Nanobody variants against a bacterial death-on-curing family toxin

The target was a death-on-curing family toxin from a bacterial type II toxin-antitoxin system, with the sequence: MTNRTEPRWVGEPTALALHDRQLAEHGGPSGIRDAGMLGSALARAVNQWSYGEDDLCALAAAYAFGLTRNHPFADGNKRTAWVTARLFLRKNGLSLSFEELDAIRTVERLAADELSEDELADWFRQHLA

The starting binder was a nanobody (VHH) of 119 residues: QLQLVETGGGLVKPGGSLRLSCVVSGFSLLMYTMAWVRQAPGKELEWVSSIDNFDDDIYYEDSVKGRFTISTDNAKNTLYLQMSSLKPEDTAVYYCARLDDFTGEFDYWGQGTQVTVSS

Backbone model:
């Protein structure tokens, strides 16, 4: 059986909108620090799927990992990474249940290069609602 | 049962100082962008300041920059606004609000605390 369902992706317009919505109410600095890095970060999950990755949690981890490592925005890269990964899971019928401080610590460890992409995927799997 | 409760408002003379507090329960303020928003009599809501401890980002509306300082105490799950060099134009009800991650709109608000600056 080789039936694969292509995930519903979060693309560049949506990631920009998620980032910009965080700034919309307060007029803070917005904008892309590096558009190529944004594109590369978002392509990571699509590329993994094209090479056979079917696990939605692994693909969500690819989003968060790509965005935190590539740092494409002036501000809000960690929050955008977190929200993008959550939106990807939600678009594909999954939701998370977690202790809020645990989630903050996990994203901080990811940003500090103290948590691998695979470990983040495991964290998502362990916290599926 | 998300709850935001503002305190610390009052009557103060021009040039004076006040410290507003917003005690948050039902969620961790560290997970969200938190903001102070004010409404002067007969005016629309005006954003004042925001803080995102997730990314360590702080923002101020131009007219309060250098006079107001937003901060948090994570142990008490409390948001603060330290106001100094207060002007009559700062007279308003001040609200604590939480920004929704997906919509970019403020989804939960406190009841507000009155700040009155007059001689």
């Amino acid at each position: 059986m080789t039936n694969r369902t292509e995930p519903r992706w979060v693309g560049e317009p949506t990631a920009l909108a998620l980032h910009d919505r965080q700034l919309a109410e307060h007029g803070g600095p917005s904008g892309i620090r590096d558009a190529g890095m944004l594109g590369s970060a978002l392509a990571r999950a699509v590329n993994q799927w094209s090479y056979g990755e079917d696990d939605l949690c692994a693909l969500a981890a690819a989003y968060a990992f790509g965005l935190t490592r590539n740092h494409p925005f002036a501000d809000g890269n960690k929050r955008t990474a977190w929200v993008t990964a959550r939106l990807f899971l939600r678009k594909n019928g999954l939701s998370l249940s977690f202790e809020e401080l645990d989630a903050i610590r996990t994203v901080e460890r990811l940003a500090a290069d103290e948590l691998s992409e695979d470990e983040l995927a495991d964290w998502f799997r362990q916290h599926l609602a | 049962q998300l709850q935001l409760v503002e305190t610390g408002g009052g009557l103060v003379k021009p040039g004076g100082s006040l410290r507003l507090s917003c005690v948050v329960s039902g969620f961790s303020l560290l997970m969200y962008t938190m903001a102070w928003v004010r409404q002067a009599p007969g005016k629309e809501l005006e954003w004042v300041s925001s803080i995102d401890n997730f990314d360590d980002d702080i923002y101020y509306e131009d007219s309060v920059k250098g006079r107001f300082t937003i901060s948090t105490d994570n142990a008490k799950n409390t948001l603060y606004l330290q106001m100094s060099s207060l002007k009559p134009e700062d007279t308003a009800v001040y609200y604590c609000a939480r920004l929704d991650d997906f919509t970019g709109e403020f989804d939960y608000w406190g009841q507000g605390t009155q700040v009155t600056v007059s001689s």

The site on the toxin was mostly helical. It included a largely polar stretch from R21 to H26, a loop at D75 and G76 leading into the basic K78 and R79, and a nonpolar surface formed by W82, V83, L87, F98, A103, I104 and V107, with R86, R90 and E100 alongside. Numbering is sequential along each chain and follows no antibody scheme. All structures and effects on binding were computed, with none measured in an experiment. Each step made one mutation in the incumbent, the best design up to that point, and was compared with it.

The first step, F54Q in CDR2, was disfavored by the calculation. The phenylalanine had rested against target R79, W82, I104 and V107, with a backbone hydrogen bond to target K78. With glutamine there, the nanobody could not be placed reliably. A flexible polar amide was probably a poor substitute for a ring on such a greasy surface, and F54 stayed.

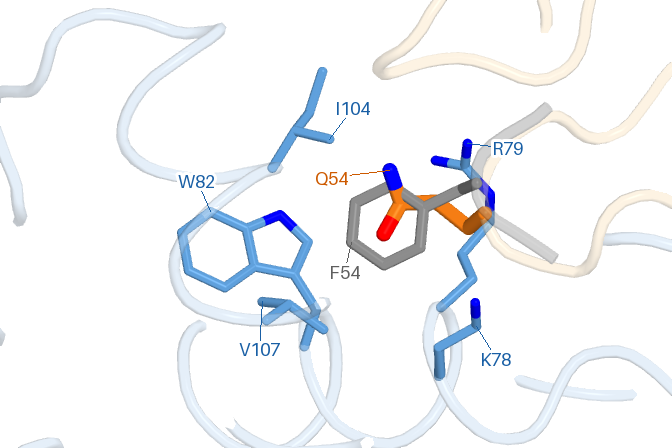
F54Q laid onto the earlier design's pose near target K78, R79, W82, I104 and V107, with the old side chain in gray, the new one in orange and target residues in blue. Only one of the repeated predictions is pictured each time, with dashes for its possible hydrogen bonds; the discussion ignores those that don't recur across predictions.

F102D, in CDR3, was computed to be unfavorable. This ring had lain on target V83, R86, L87 and R90, while its backbone hydrogen-bonded to target R21. Aspartate might seem a natural partner for the arginines, but the variant gave no trustworthy pose. The patch apparently preferred a side chain able to cover valine, leucine and the aliphatic stems of those arginines.

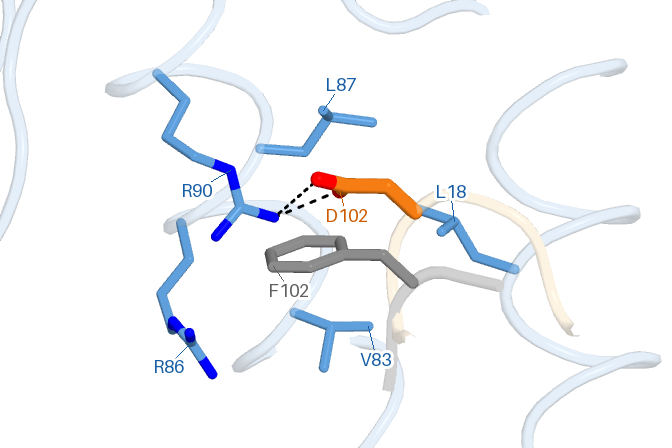
F102D with target L18, V83, R86, L87 and R90.

The CDR2 mutation D55E was predicted to be harmless but no improvement, and it was not kept. The aspartate had hydrogen-bonded to the target backbone at N77, K78 and R79, as carboxylates often do at the start of a helix. Glutamate preserved the bonds to K78 and R79, missed N77 and brought its charge near target D75. Elsewhere, binder Y59 left target L23 and binder F102 lost its backbone bond to target R21. Either acid seemed able to cap the helix adequately.

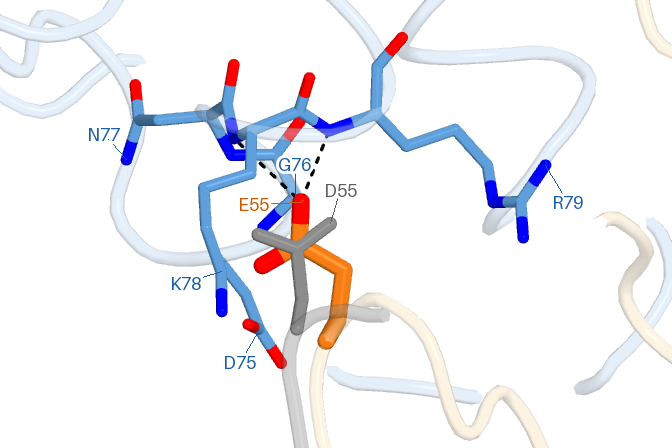
D55E beside the target segment from D75 to R79.

Next came D52K in CDR2, which was predicted to be harmful. D52 had leaned on target R79 and formed a salt bridge with it. The lysine variant's position on the toxin was too uncertain to interpret, but a longer, positively charged side chain beside that arginine would plausibly be both crowded and repelled.

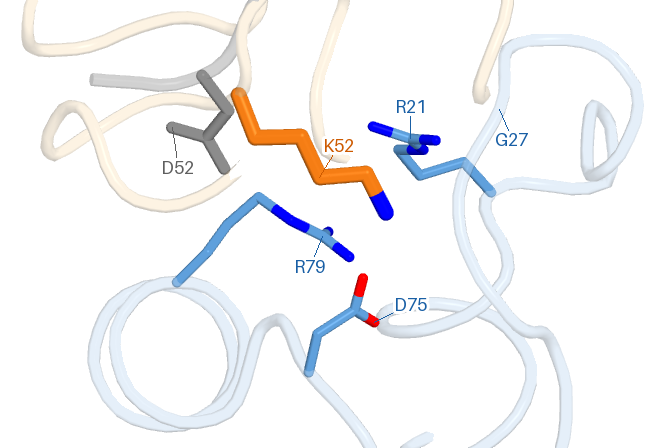
D52K with target R21, G27, D75 and R79.

Y32F, in CDR1, was computed to be neutral, and the tyrosine was retained. Both rings only grazed target R79, so removing the hydroxyl took away no evident interaction. Binder Y59 again slipped off target L23, at no apparent cost.

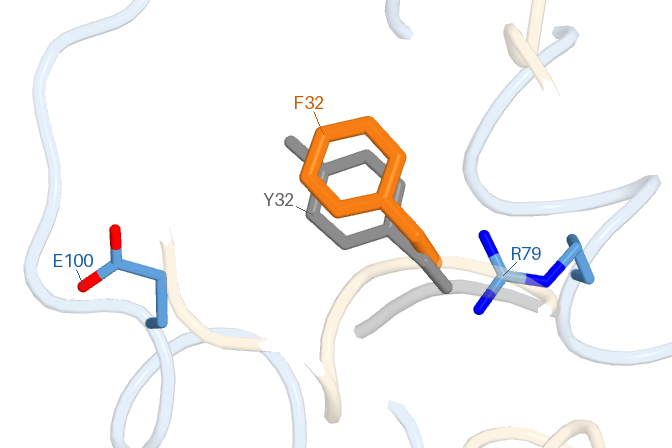
Y32F near target R79 and E100.

The calculation disfavored M31V, at the neighboring CDR1 position. Methionine had nestled among target W82, F98, E100, A103 and I104, and its backbone had hydrogen-bonded to target R79. No dependable arrangement emerged for the valine variant. Valine is also hydrophobic, but it is short and branches close to the backbone, so it probably lacked the reach and flexibility to fill the same space.

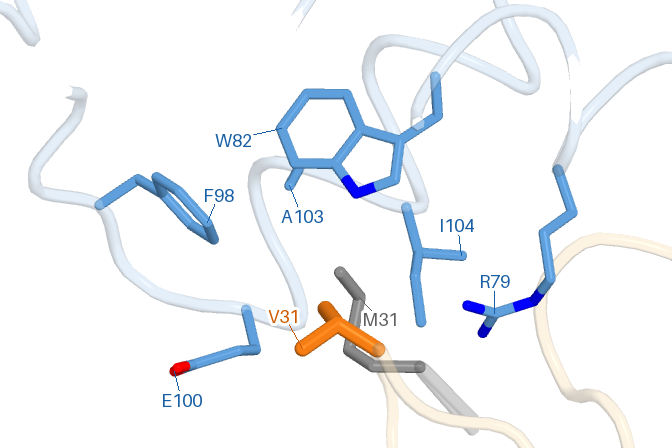
M31V among target R79, W82, F98, E100, A103 and I104.

L99F in CDR3 was neither favored nor disfavored by the calculation. Leucine had contacted target Q22 alone, whereas the larger ring spread across target R21, Q22 and E25. Meanwhile, binder D101 lost its salt bridge to target R86. The gain and the loss may have canceled, and the starting design remained the incumbent.

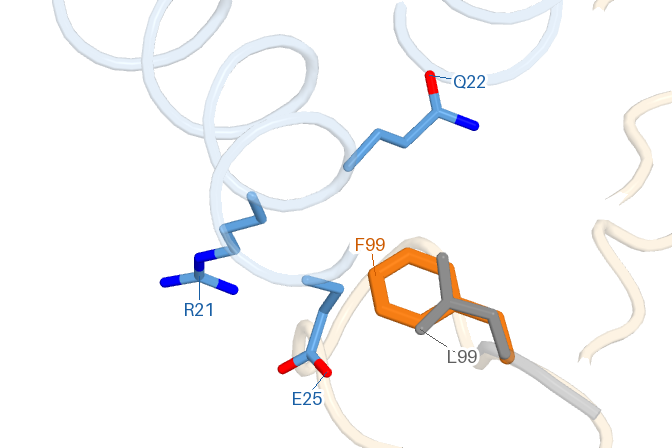
L99F with target R21, Q22 and E25.

S28T, in CDR1, was predicted to be helpful, and this variant became the incumbent. Serine had simply sat against target E100. Threonine hydrogen-bonded to that glutamate through both its side chain and its backbone, and it also reached target L101. Binder Y32 gained a hydrogen bond to E100 as well. The added methyl group likely supplied a little nonpolar contact while restricting the hydroxyl to a useful orientation.

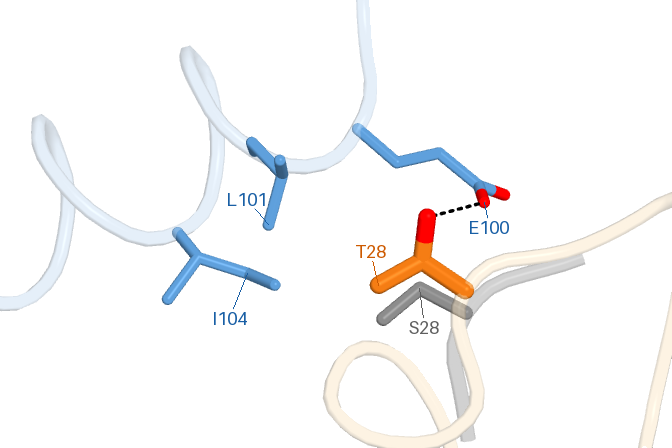
S28T beside target E100, L101 and I104.

F106Y in CDR3 was computed to be favorable and was carried forward with S28T. The contacts did not explain why: both rings merely brushed target E25, and the only other change was that binder S50 drew away from target H26. A hydroxyl may be more comfortable than a bare ring edge near a glutamate, though this model showed no bond between them.

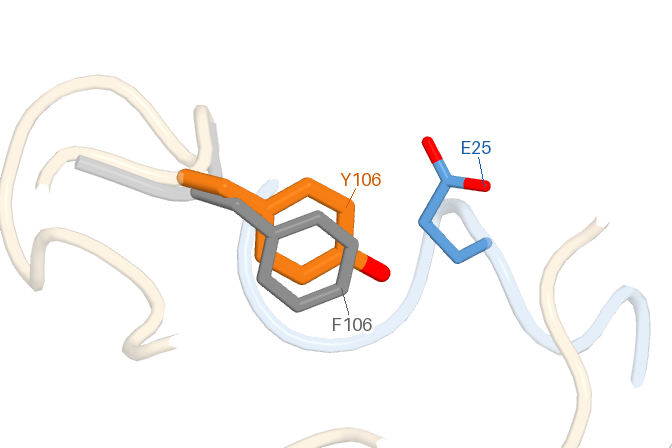
F106Y with target E25.

On the S28T/F106Y incumbent, the CDR2 mutation Y59N was strongly disfavored by the calculation. Tyrosine had packed against target L23 and H26 and hydrogen-bonded to target D75, while asparagine kept no consistent contact with the toxin. An amide can form hydrogen bonds too, but this one was presumably too short to reach D75 and had no ring to lay against the other residues.

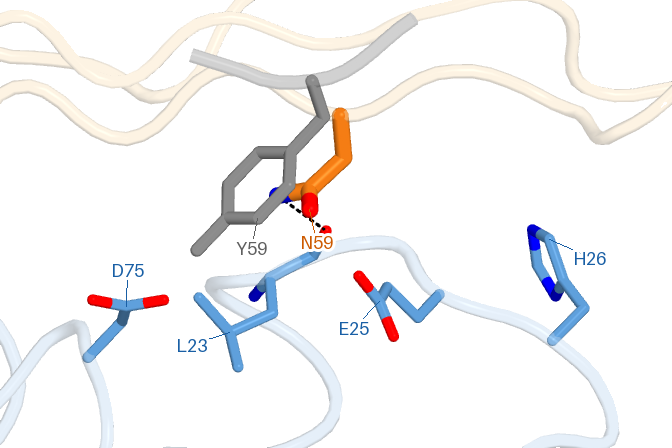
Y59N with target L23, E25, H26 and D75.

M31P was predicted to be very harmful. The nanobody adopted a different pose, in which proline touched target R21 and made a backbone hydrogen bond to it, replacing methionine's contacts around target W82, F98 and I104. Proline constrains the backbone and has no amide hydrogen, which may have disturbed CDR1. Like valine, it also lacks methionine's length, the simplest explanation covering both mutations.

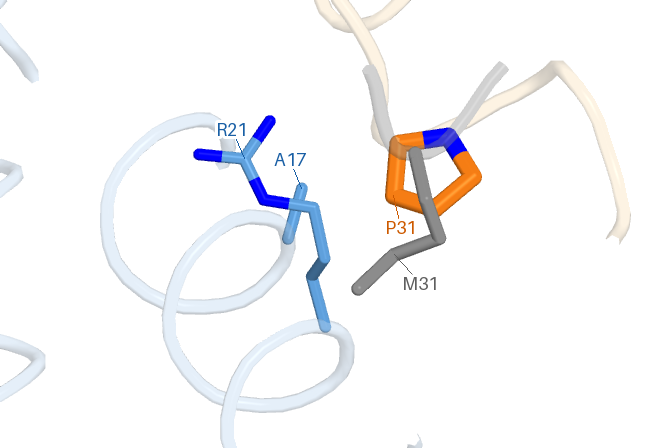
M31P near target A17 and R21, with the old binder laid onto the new pose.

F102D was then made again, this time in the S28T/F106Y background, and was computed to be highly unfavorable. In this incumbent the ring had covered target V83, R86 and L87, and once more the aspartate variant could not be docked with any certainty. The mutations acquired in between evidently did not make the phenylalanine dispensable.

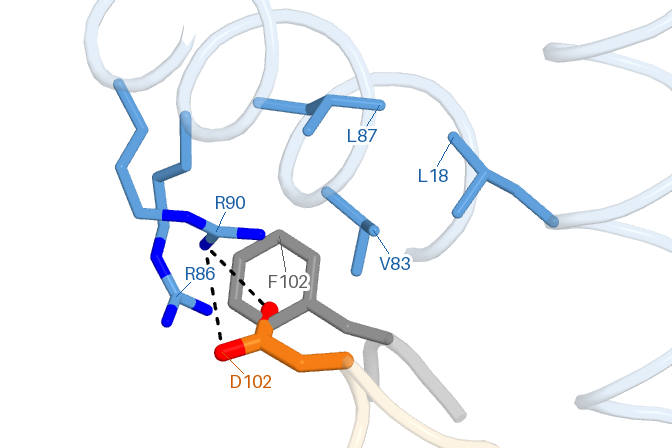
F102D shown against target L18, V83, R86, L87 and R90.

The calculation also came down heavily against F102Q. Glutamine preserved the backbone hydrogen bond to target R21 but gave up the packing against target V83, R86 and L87. New contacts from binder S50 to target H26 and from binder Y59 to target G28 did not compensate. Since a neutral polar residue fared badly too, the trouble with aspartate was probably more than its charge: both mutations removed a large hydrophobic surface.

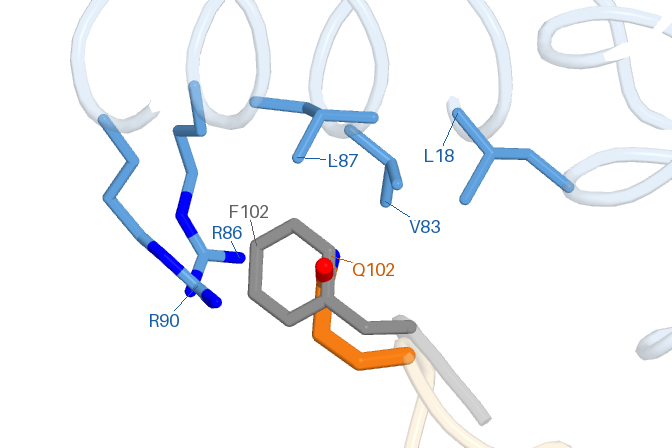
F102Q with target L18, V83, R86, L87 and R90.

G104L, also in CDR3, was predicted to be severely harmful. Glycine had made only glancing contact with target R21, and the leucine variant had no well-defined pose, so direct contacts offered little explanation. There may have been no room for a side chain, or the loop may have needed a backbone conformation that glycine adopts most easily.

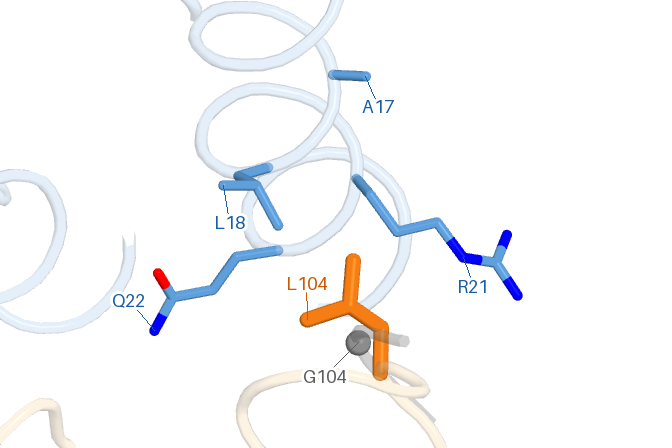
G104L near target A17, L18, R21 and Q22.

Back in CDR2, D52G was computed to make little difference and was not adopted. The salt bridge to target R79 disappeared, along with hydrogen bonds from binder M31 and T33 to that arginine and from binder F54 to target K78. In exchange, binder N53 settled against R79, while binder T33 packed against target Q22 and binder S50 hydrogen-bonded to it. Neighbors could apparently make up for the missing acid, which suggested that D52K had suffered more from lysine's charge or bulk than from losing the salt bridge.

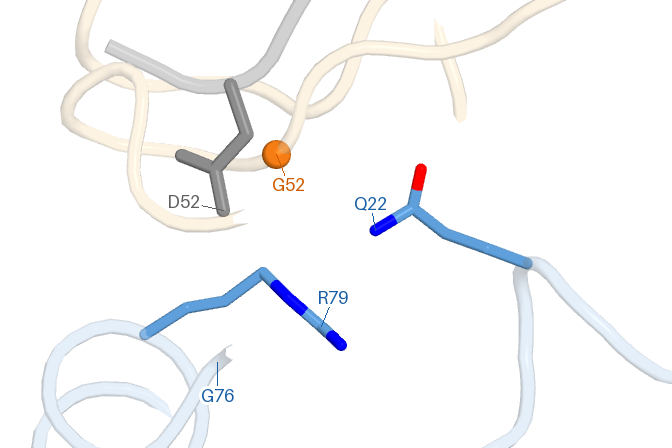
D52G with target Q22, G76 and R79.

D101W in CDR3 was disfavored by a wide margin in the calculation. The aspartate had formed salt bridges with target R79 and R86 while touching target V83. With tryptophan, no convincing complex was obtained. A bulky, uncharged ring probably fitted poorly between the arginines and deprived them of a shared partner, although this mutation alone could not separate size from charge.

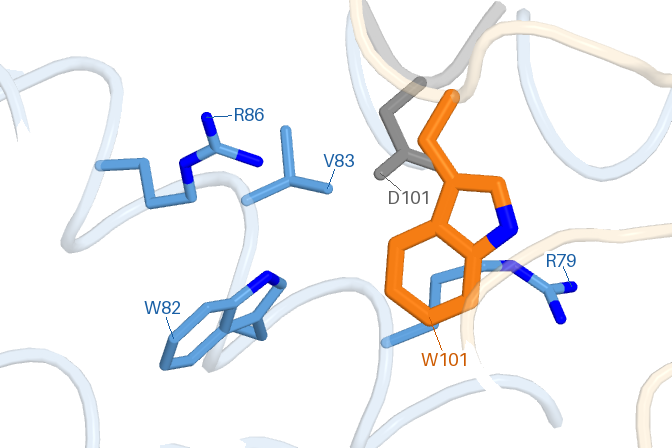
D101W among target R79, W82, V83 and R86.

The CDR2 mutation D57I was predicted to be harmless, with no gain to displace the incumbent. D57 had hydrogen-bonded to the backbone of target G76 but sat close to the like charge of target D75. Isoleucine still touched D75, without the repulsion, and forfeited the bond to G76. Binder Y59 gained contact with target G28 but lost its hydrogen bond to D75, and binder W47 left target E25. Electrostatic relief may have roughly balanced these losses.

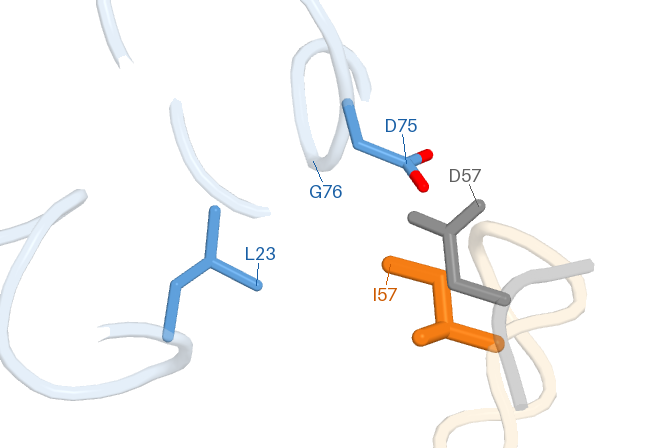
D57I beside target L23, D75 and G76.

L30G, in CDR1, was favored by the calculation and was kept. In the incumbent, leucine had only skimmed target R79 and I104, and glycine did much the same. The one new interaction lay in CDR3, a backbone hydrogen bond from binder D100 to target Q22. Removing an underused side chain or freeing the backbone may have let the loops settle better, but the local contacts did not establish a cause.

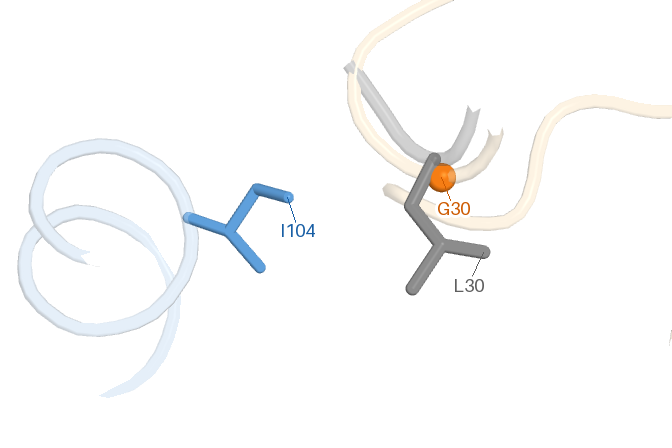
L30G with target I104.

The best design overall was S28T/L30G/F106Y, which the calculation strongly favored over the start and modelled with a confident interface. Its sequence was: QLQLVETGGGLVKPGGSLRLSCVVSGFTLGMYTMAWVRQAPGKELEWVSSIDNFDDDIYYEDSVKGRFTISTDNAKNTLYLQMSSLKPEDTAVYYCARLDDFTGEYDYWGQGTQVTVSS

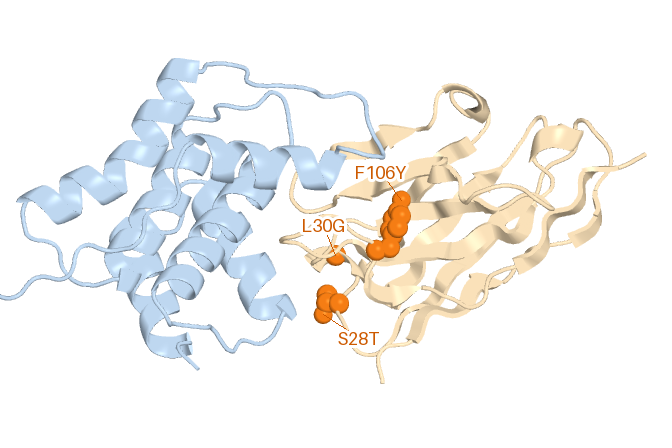
The whole final complex, with the target in pale blue, the binder in pale orange and the side chains that differ from the start as orange spheres.

Taken together, the predictions favored a binder that covered the toxin's nonpolar helical surface with large side chains. That meant a long, flexible methionine at binder position 31 against target W82, F98 and I104, an aromatic ring at 54 against target W82, I104 and V107, and another at 102 over target V83 and L87. Binder Y59 combined packing on target L23 and H26 with a hydrogen bond to target D75. Acids suited the basic part of the site, with binder D101 bridging target R79 and R86, and either aspartate or glutamate at binder position 55 meeting the target backbone at K78 and R79.

Around that core, the predictions preferred threonine at binder position 28 beside target E100, glycine at 30 and 104, and tyrosine at 106, which hydrogen-bonded to target E25 in the final model. The binder tolerated Y32F, D52G, D57I and L99F without computed benefit. The changes to avoid, by these predictions, were polar replacements for its rings at 54, 59 and 102, short or rigid residues at 31, lysine at 52 facing target R79, and bulky hydrophobic side chains at 101 or 104.